# Fitting a Minibinder to a Partly Oily, Partly Charged Surface

How does a small protein hold a surface where leucines and isoleucines lie among charged and polar groups? Burying hydrocarbon is generally favorable, but a polar group stripped of water needs a new partner. That is the problem posed by our target, the bacteriophage SP-beta YorD domain-containing protein from Paenibacillus larvae.

Target sequence: MEYAIWDKKESINGVPAKKVLESNPHWVDADLILIMENGRVTRIEDIQIINANAGGNLFDENDSLEVKAQKVFEHIVKEREEQENAESHPDSPAAEQRIRDLEEALNKQKEDMDKAIMELTFALGGAKKDV

Starting binder, 91 residues: GRAEARRRFRRDPTARRLQALVDLTGRLPISPEFSRKAKFFKRFFAEVESAAVDLALEETEETLRDLLRANKALIKLARQLARIAREHNAQ

A model of the two together, with the target as the first chain:
Amino acid sequence: MEYAIWDKKESINGVPAKKVLESNPHWVDADLILIMENGRVTRIEDIQIINANAGGNLFDENDSLEVKAQKVFEHIVKEREEQENAESHPDSPAAEQRIRDLEEALNKQKEDMDKAIMELTFALGGAKKDV
Amino acid sequence: GRAEARRRFRRDPTARRLQALVDLTGRLPISPEFSRKAKFFKRFFAEVESAAVDLALEETEETLRDLLRANKALIKLARQLARIAREHNAQ
Repeated sequence: MEYAIWDKKESINGVPAKKVLESNPHWVDADLILIMENGRVTRIEDIQIINANAGGNLFDENDSLEVKAQKVFEHIVKEREEQENAESHPDSPAAEQRIRDLEEALNKQKEDMDKAIMELTFALGGAKKDV
Repeated sequence: GRAEARRRFRRDPTARRLQALVDLTGRLPISPEFSRKAKFFKRFFAEVESAAVDLALEETEETLRDLLRANKALIKLARQLARIAREHNAQ
């Protein structure tokens, strides 16, 4: 597993950068890391999203982009190792249980999302509306 | 397809409320920190849409994890924006 910072000019697996960005317009202003395996790009990640999910402390905002990308990559490698360990038992019930757990986690996230929306709405003073 | 899945996501009431908050936070000059995080909030919401569409097209362990991660980042950022706004209001 290797990484690079995407310059948004080179093609991705033979796809022109322009087409990739047209399909993902929110990436135009993002700092993106490419994850590469066996000579192919397997993931494209926004380093700010990865940092936020890890608690916001993977890198210092004063770090260079190169240092930020390296720190994010180290975290991605650690995350993948944890996933591969979770799949150490290949039987069908373990895989089905992981999917059910993820579906339940998504269901619980709906409550957190609704609470965050309400918190932000009230903080902005724009949604005085009833309920 | 993908276009239909995106239209369905955008019609969802939660997605509509999030889009409204993206628009509102992008216009409010509360502070430089707030404005910078509002730009991330818009970008993170677009990532949630992309991940939700991917999940709608194919449910796998990977698409489920992708949406979970995108949602988590968006939720954390929404709470940070709320905290900054509350602190600003308290003067």

Every structure and every effect on binding here is computed rather than measured. Each round compares a variant with the baseline, the best design so far.

## L67→A and R69→Q

What happens to binding when the binder carries L67→A and R69→Q? It is predicted to stay about level, so the starting design remains the baseline.

Both positions lie in binder helix 4. Alanine gives up most of the leucine's contact with target L106. Glutamine removes a positive charge near target R43 and adds a hydrogen bond to target E45. A loss and a gain may cancel, or both may matter little.

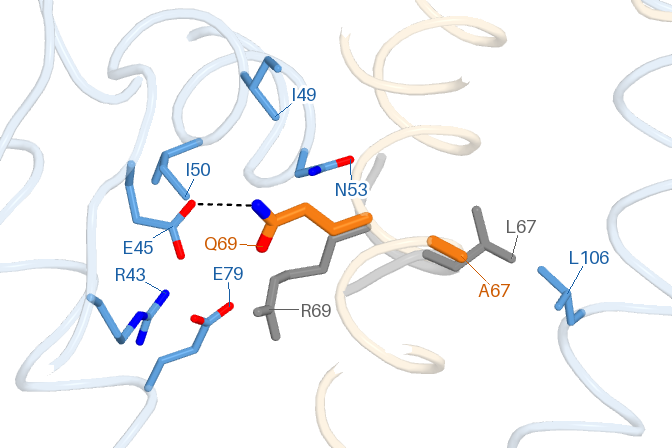
L67→A and R69→Q, with old side chains gray, new ones orange, and target residues, including R43, E45, N53 and L106, blue. The close-ups each come from a single predicted structure, whose polar contacts are dashed; the text counts only contacts that most of the models share.

## E47→T

After E47→T, does binding go down? No, it is expected to hold roughly steady, and the baseline stands.

In helix 3, threonine still rests against target H26 and I49 but lacks the glutamate's hydrogen bond to that histidine. The bond appears dispensable in this setting.

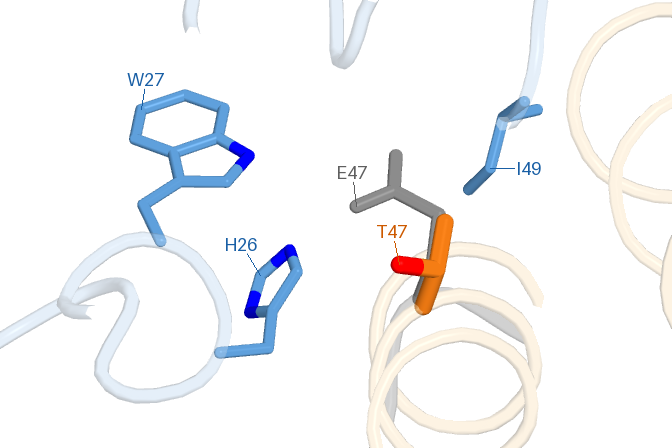
E47→T beside target H26, W27 and I49.

## S50→N

Does the S50→N variant retain less affinity than the baseline? No, it is predicted to hold more, and it becomes the new baseline.

This helix 3 serine grazes target N24, while asparagine grazes target H26. Elsewhere, binder K72 eases away from target N53. These marginal changes do not explain the gain.

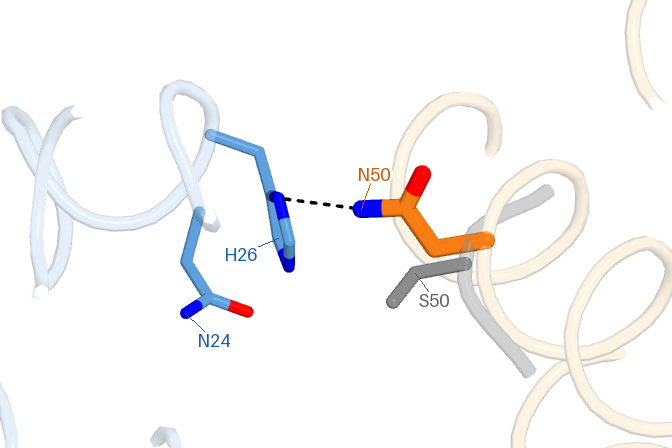
S50→N near target N24 and H26.

## K76→N and A85→L

Do K76→N and A85→L make a weaker binder? No, a stronger one by prediction, and both replacements join the baseline.

In helix 4, lysine only brushes target A52 and G55, whereas asparagine hydrogen-bonds to the backbone of that alanine. Leucine extends position 85's reach from target A123 to L124 as well. Other contacts shift, with binder T25 meeting target L124 and binder F34 leaving it. The hydrogen bond, the wider nonpolar cover or both could be responsible.

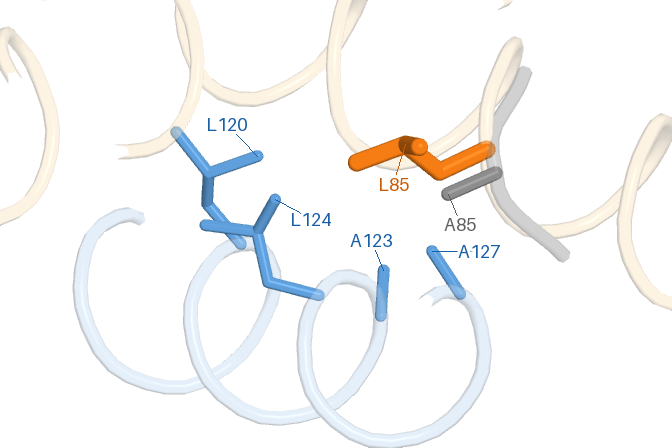
A85→L among target L120, A123, L124 and A127.

## F44→H

Should we expect F44→H to keep, gain or lose binding? It is predicted to lose binding, so the baseline is unchanged.

The helix 3 phenylalanine lies against target Q48, I49 and A52. Histidine finds no lasting partner, and binder R43 loses its salt bridge to target D46. The more polar ring probably suits this patch poorly and unsettles its neighbors.

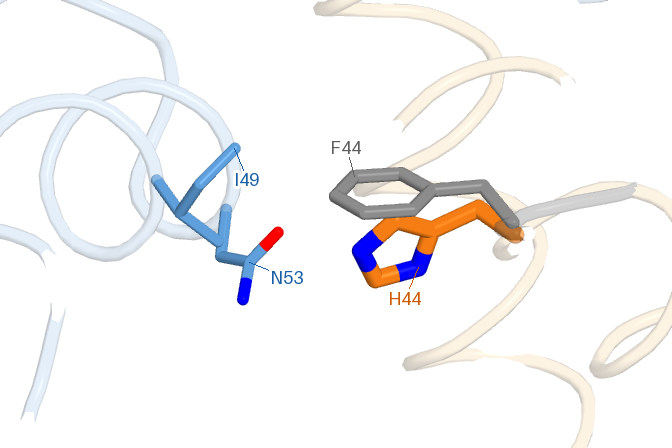
F44→H near target I49 and N53, with the old binder laid onto the new pose.

## R65→W and R79→N

Weaker or stronger: the binder with R65→W and R79→N? Neither, as far as the prediction can tell, and the pair is set aside.

In helix 4, R65 touches target Q83 and L102 and forms a salt bridge with target E87, but also sits near the positive target R98. Tryptophan keeps only the L102 contact, so lost attraction may offset relieved repulsion. Position 79 merely skims the target before and after.

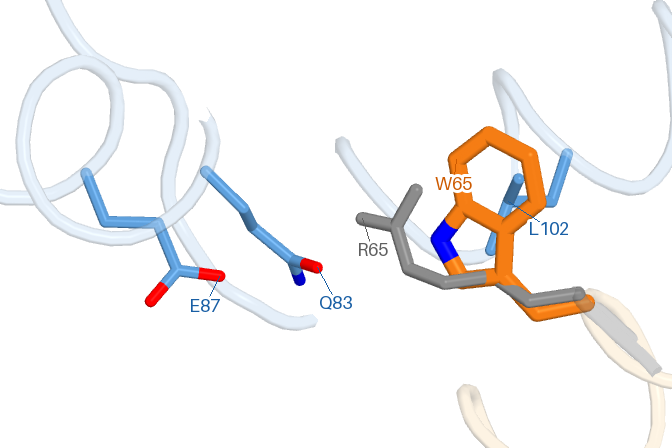
R65→W beside target Q83, E87 and L102.

## E61→Q

What happens to binding with E61→Q? Predicted binding deteriorates, and the glutamate stays.

Binder E61, in helix 4, forms a salt bridge with target R98. Glutamine has nearly the same shape and still hydrogen-bonds to that arginine, but it is neutral, and it also loses contact with target I99. The negative charge seems to supply something a hydrogen bond alone cannot.

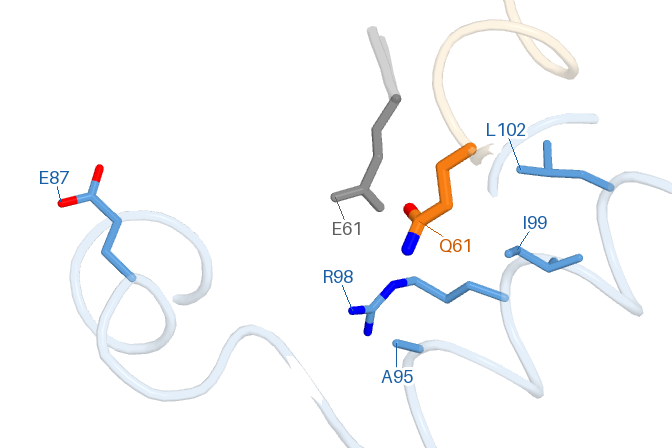
E61→Q with target E87, R98, I99 and L102.

## F44→W

After F44→W, does binding go down? Yes, computed binding falls, and we keep the baseline.

Tryptophan leaves the patch formed by target Q48, I49 and A52 and leans on target H26. That histidine loses its contact with binder A46 and its hydrogen bond to binder E47. The larger ring presumably does not fit the original space and displaces helix 3.

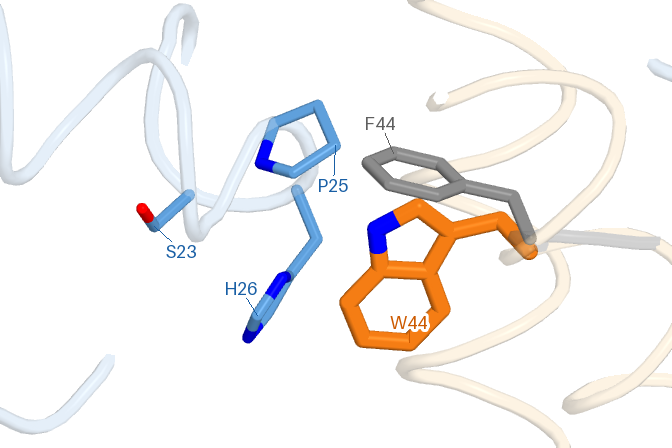
F44→W near target S23, P25 and H26, with the old binder laid onto the new pose.

## R65→H

Does the R65→H variant retain less affinity than the baseline? No, its predicted affinity is about the same, and the replacement is not adopted.

Like tryptophan, histidine stays against target L102 while giving up the salt bridge to target E87. This suggests that the position can do without arginine's charge.

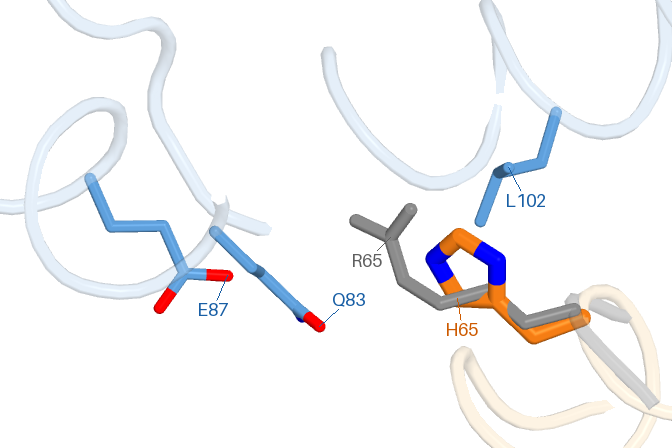
R65→H beside target Q83, E87 and L102.

## R65→A and K72→Q

Do R65→A and K72→Q make a weaker binder? Yes, a far weaker one by prediction, and neither is carried forward.

Alanine hardly reaches target L102, and binder L68 loses hold of that leucine too. Further along helix 4, position 72 trades contact with target N53 for a hydrogen bond to target Q109. Since bulkier residues are tolerated at 65, uncovering L102 is a plausible cause, but we cannot separate it from the change at 72.

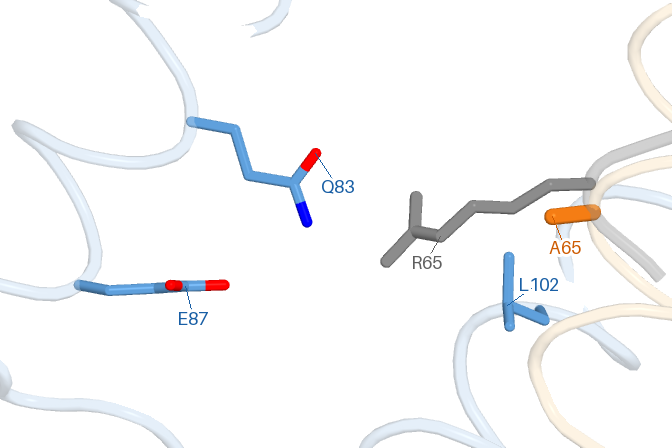
R65→A with target Q83, E87 and L102.

## R43→L

Is the binder with R43→L expected to keep, gain or lose binding? It is expected to lose a great deal, so arginine remains.

From helix 3, binder R43 lies against target H26 and A30 and pairs with the charge of target D46. Leucine cannot make that salt bridge and settles on nothing in the target. Binder F40 and F44 also lose target Q48, so the arginine may anchor this whole stretch.

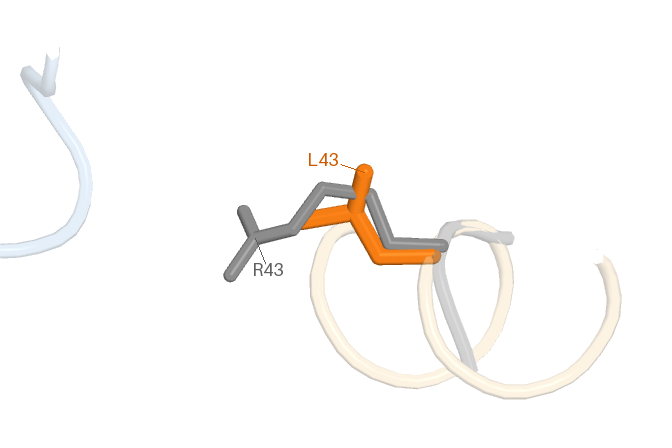
R43→L, with the old binder laid onto the new pose and no target residue close enough to draw.

## R69→E

Weaker or stronger: the binder with R69→E? Far weaker in the computed comparison, and the baseline stands.

Both residues touch target N53 and make a backbone hydrogen bond with it. Reversing the charge removes the repulsion from target R43, though binder R65 loses its salt bridge to target E87. Recall that neutral glutamine, tolerated alongside L67→A, reaches target E45. Glutamate may be repelled by that acid, although the contacts do not show this directly.

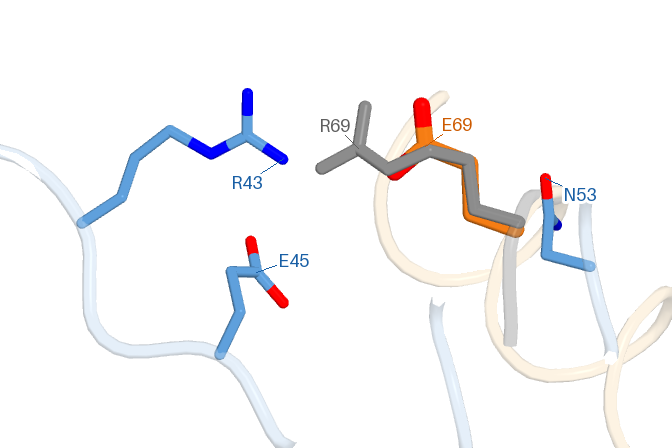
R69→E near target R43, E45 and N53.

## L24→F

What happens when the binder carries L24→F? Binding is predicted to deteriorate, so leucine is kept.

Either side chain reaches from helix 2 to target L124, and the contacts leave the loss unexplained. A flat, rigid ring may simply fit less well than a branched chain.

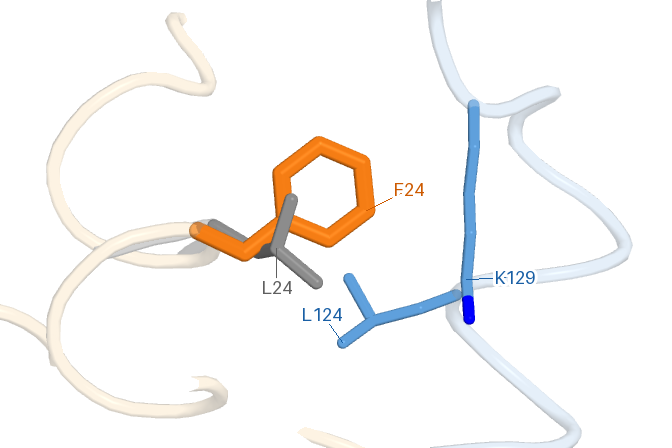
L24→F beside target L124 and K129.

## E61→R

After E61→R, does binding go down? Yes, predicted binding drops sharply, and the baseline is retained.

The salt bridge with target R98 gives way to neighboring positive charges, although contacts with target I99 and L102 survive. The series suggests an electrostatic preference: negative fares best, neutral worse and positive far worse.

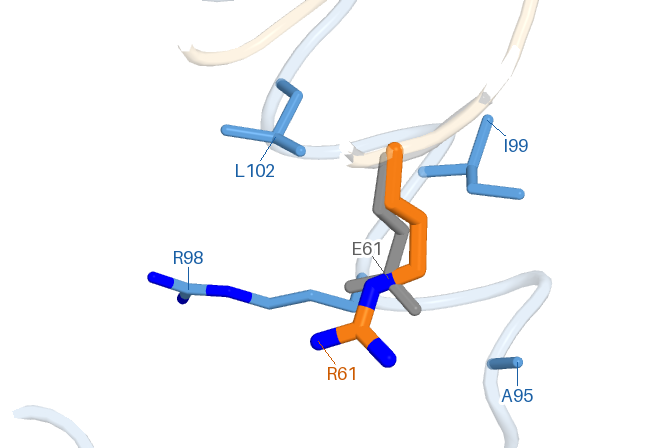
E61→R near target R98, I99 and L102, with the old binder laid onto the new pose.

## L24→R and L85→V

Does the variant with L24→R and L85→V retain less affinity than the baseline? Yes, it is predicted to retain less, and both leucines stay.

Arginine still touches target L124 and adds a hydrogen bond to its backbone. Valine keeps target A123 and L124 and adds A127. However, binder T25 loses target L124, and binder N89 loses its hydrogen bond to the backbone of target A123. A charge on this oily patch could be costly, as could valine's lower helix propensity, and this round cannot distinguish them.

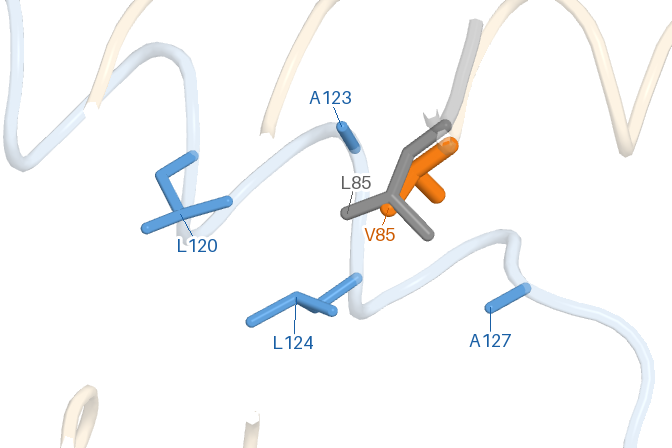
L85→V among target L120, A123, L124 and A127.

## F44→A

Does F44→A make a weaker binder? No, a stronger one by prediction, and it becomes the baseline.

Of the ring's partners, target Q48, I49 and A52, alanine keeps only I49. Around it, binder E47 shifts from target I49 toward H26, and binder L77 meets target A52. With histidine and tryptophan both faring worse than phenylalanine, a reasonable inference is that a small nonpolar residue lets the neighbors settle best.

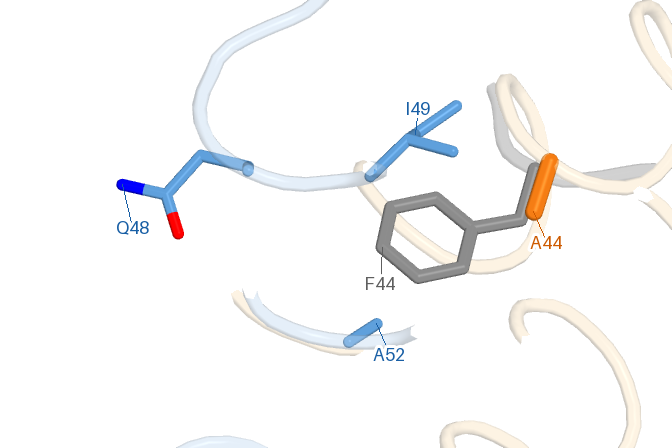
F44→A beside target Q48, I49 and A52.

## Q80→E

Should we expect Q80→E to keep, gain or lose binding? It is predicted to keep about the same binding, and the baseline stands.

This helix 4 glutamine only brushes target G55, and glutamate has no consistent partner. The position probably lies too far toward the edge for the charge to matter.

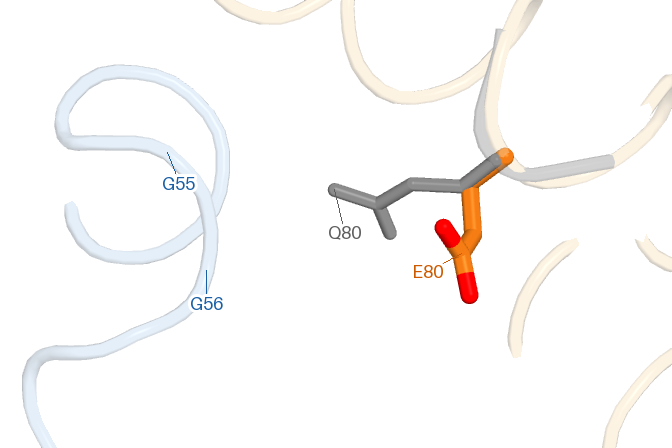
Q80→E near target G55 and G56.

## The design with F44→A, S50→N, K76→N and A85→L

The best design overall carries these four replacements. It is predicted to bind far better than the start, and its interface is modelled with confidence.

Final sequence: GRAEARRRFRRDPTARRLQALVDLTGRLPISPEFSRKAKFFKRAFAEVENAAVDLALEETEETLRDLLRANKALINLARQLARILREHNAQ

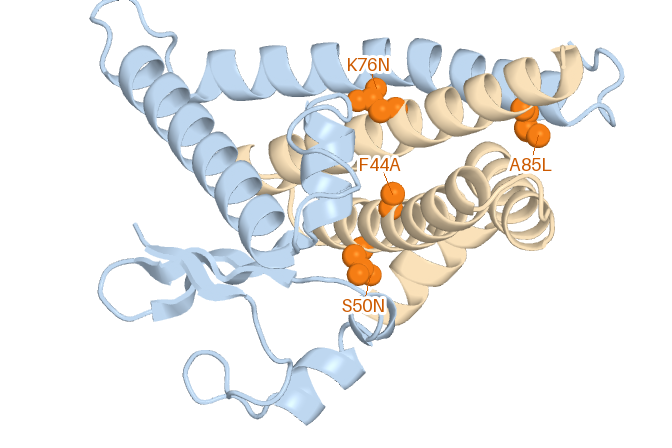
The final complex, with the target pale blue, the binder pale orange and side chains that differ from the start as orange spheres.

So what does this target want? The predictions favor nonpolar cover along its helical stretch from I99 to L124. Binder L64 and L68 meet target L102, binder L18, L74 and I75 meet target M113, and binder L21 and L81 meet target L120, though none of these is varied here. At target L124, the favored design offers leucines at binder positions 24 and 85.

The predictions also favor well-placed charges, with binder R43 facing target D46 and binder E61 facing target R98. They prefer a small alanine at binder position 44 and asparagine at 50. Asparagine at 76, bonded to the target backbone, is supported only together with L85, and position 65 may need enough bulk to reach target L102.

On the binder, they argue against removing the charge at 43 or 61, reversing it at 61 or 69, and placing aromatic rings at 24 or 44.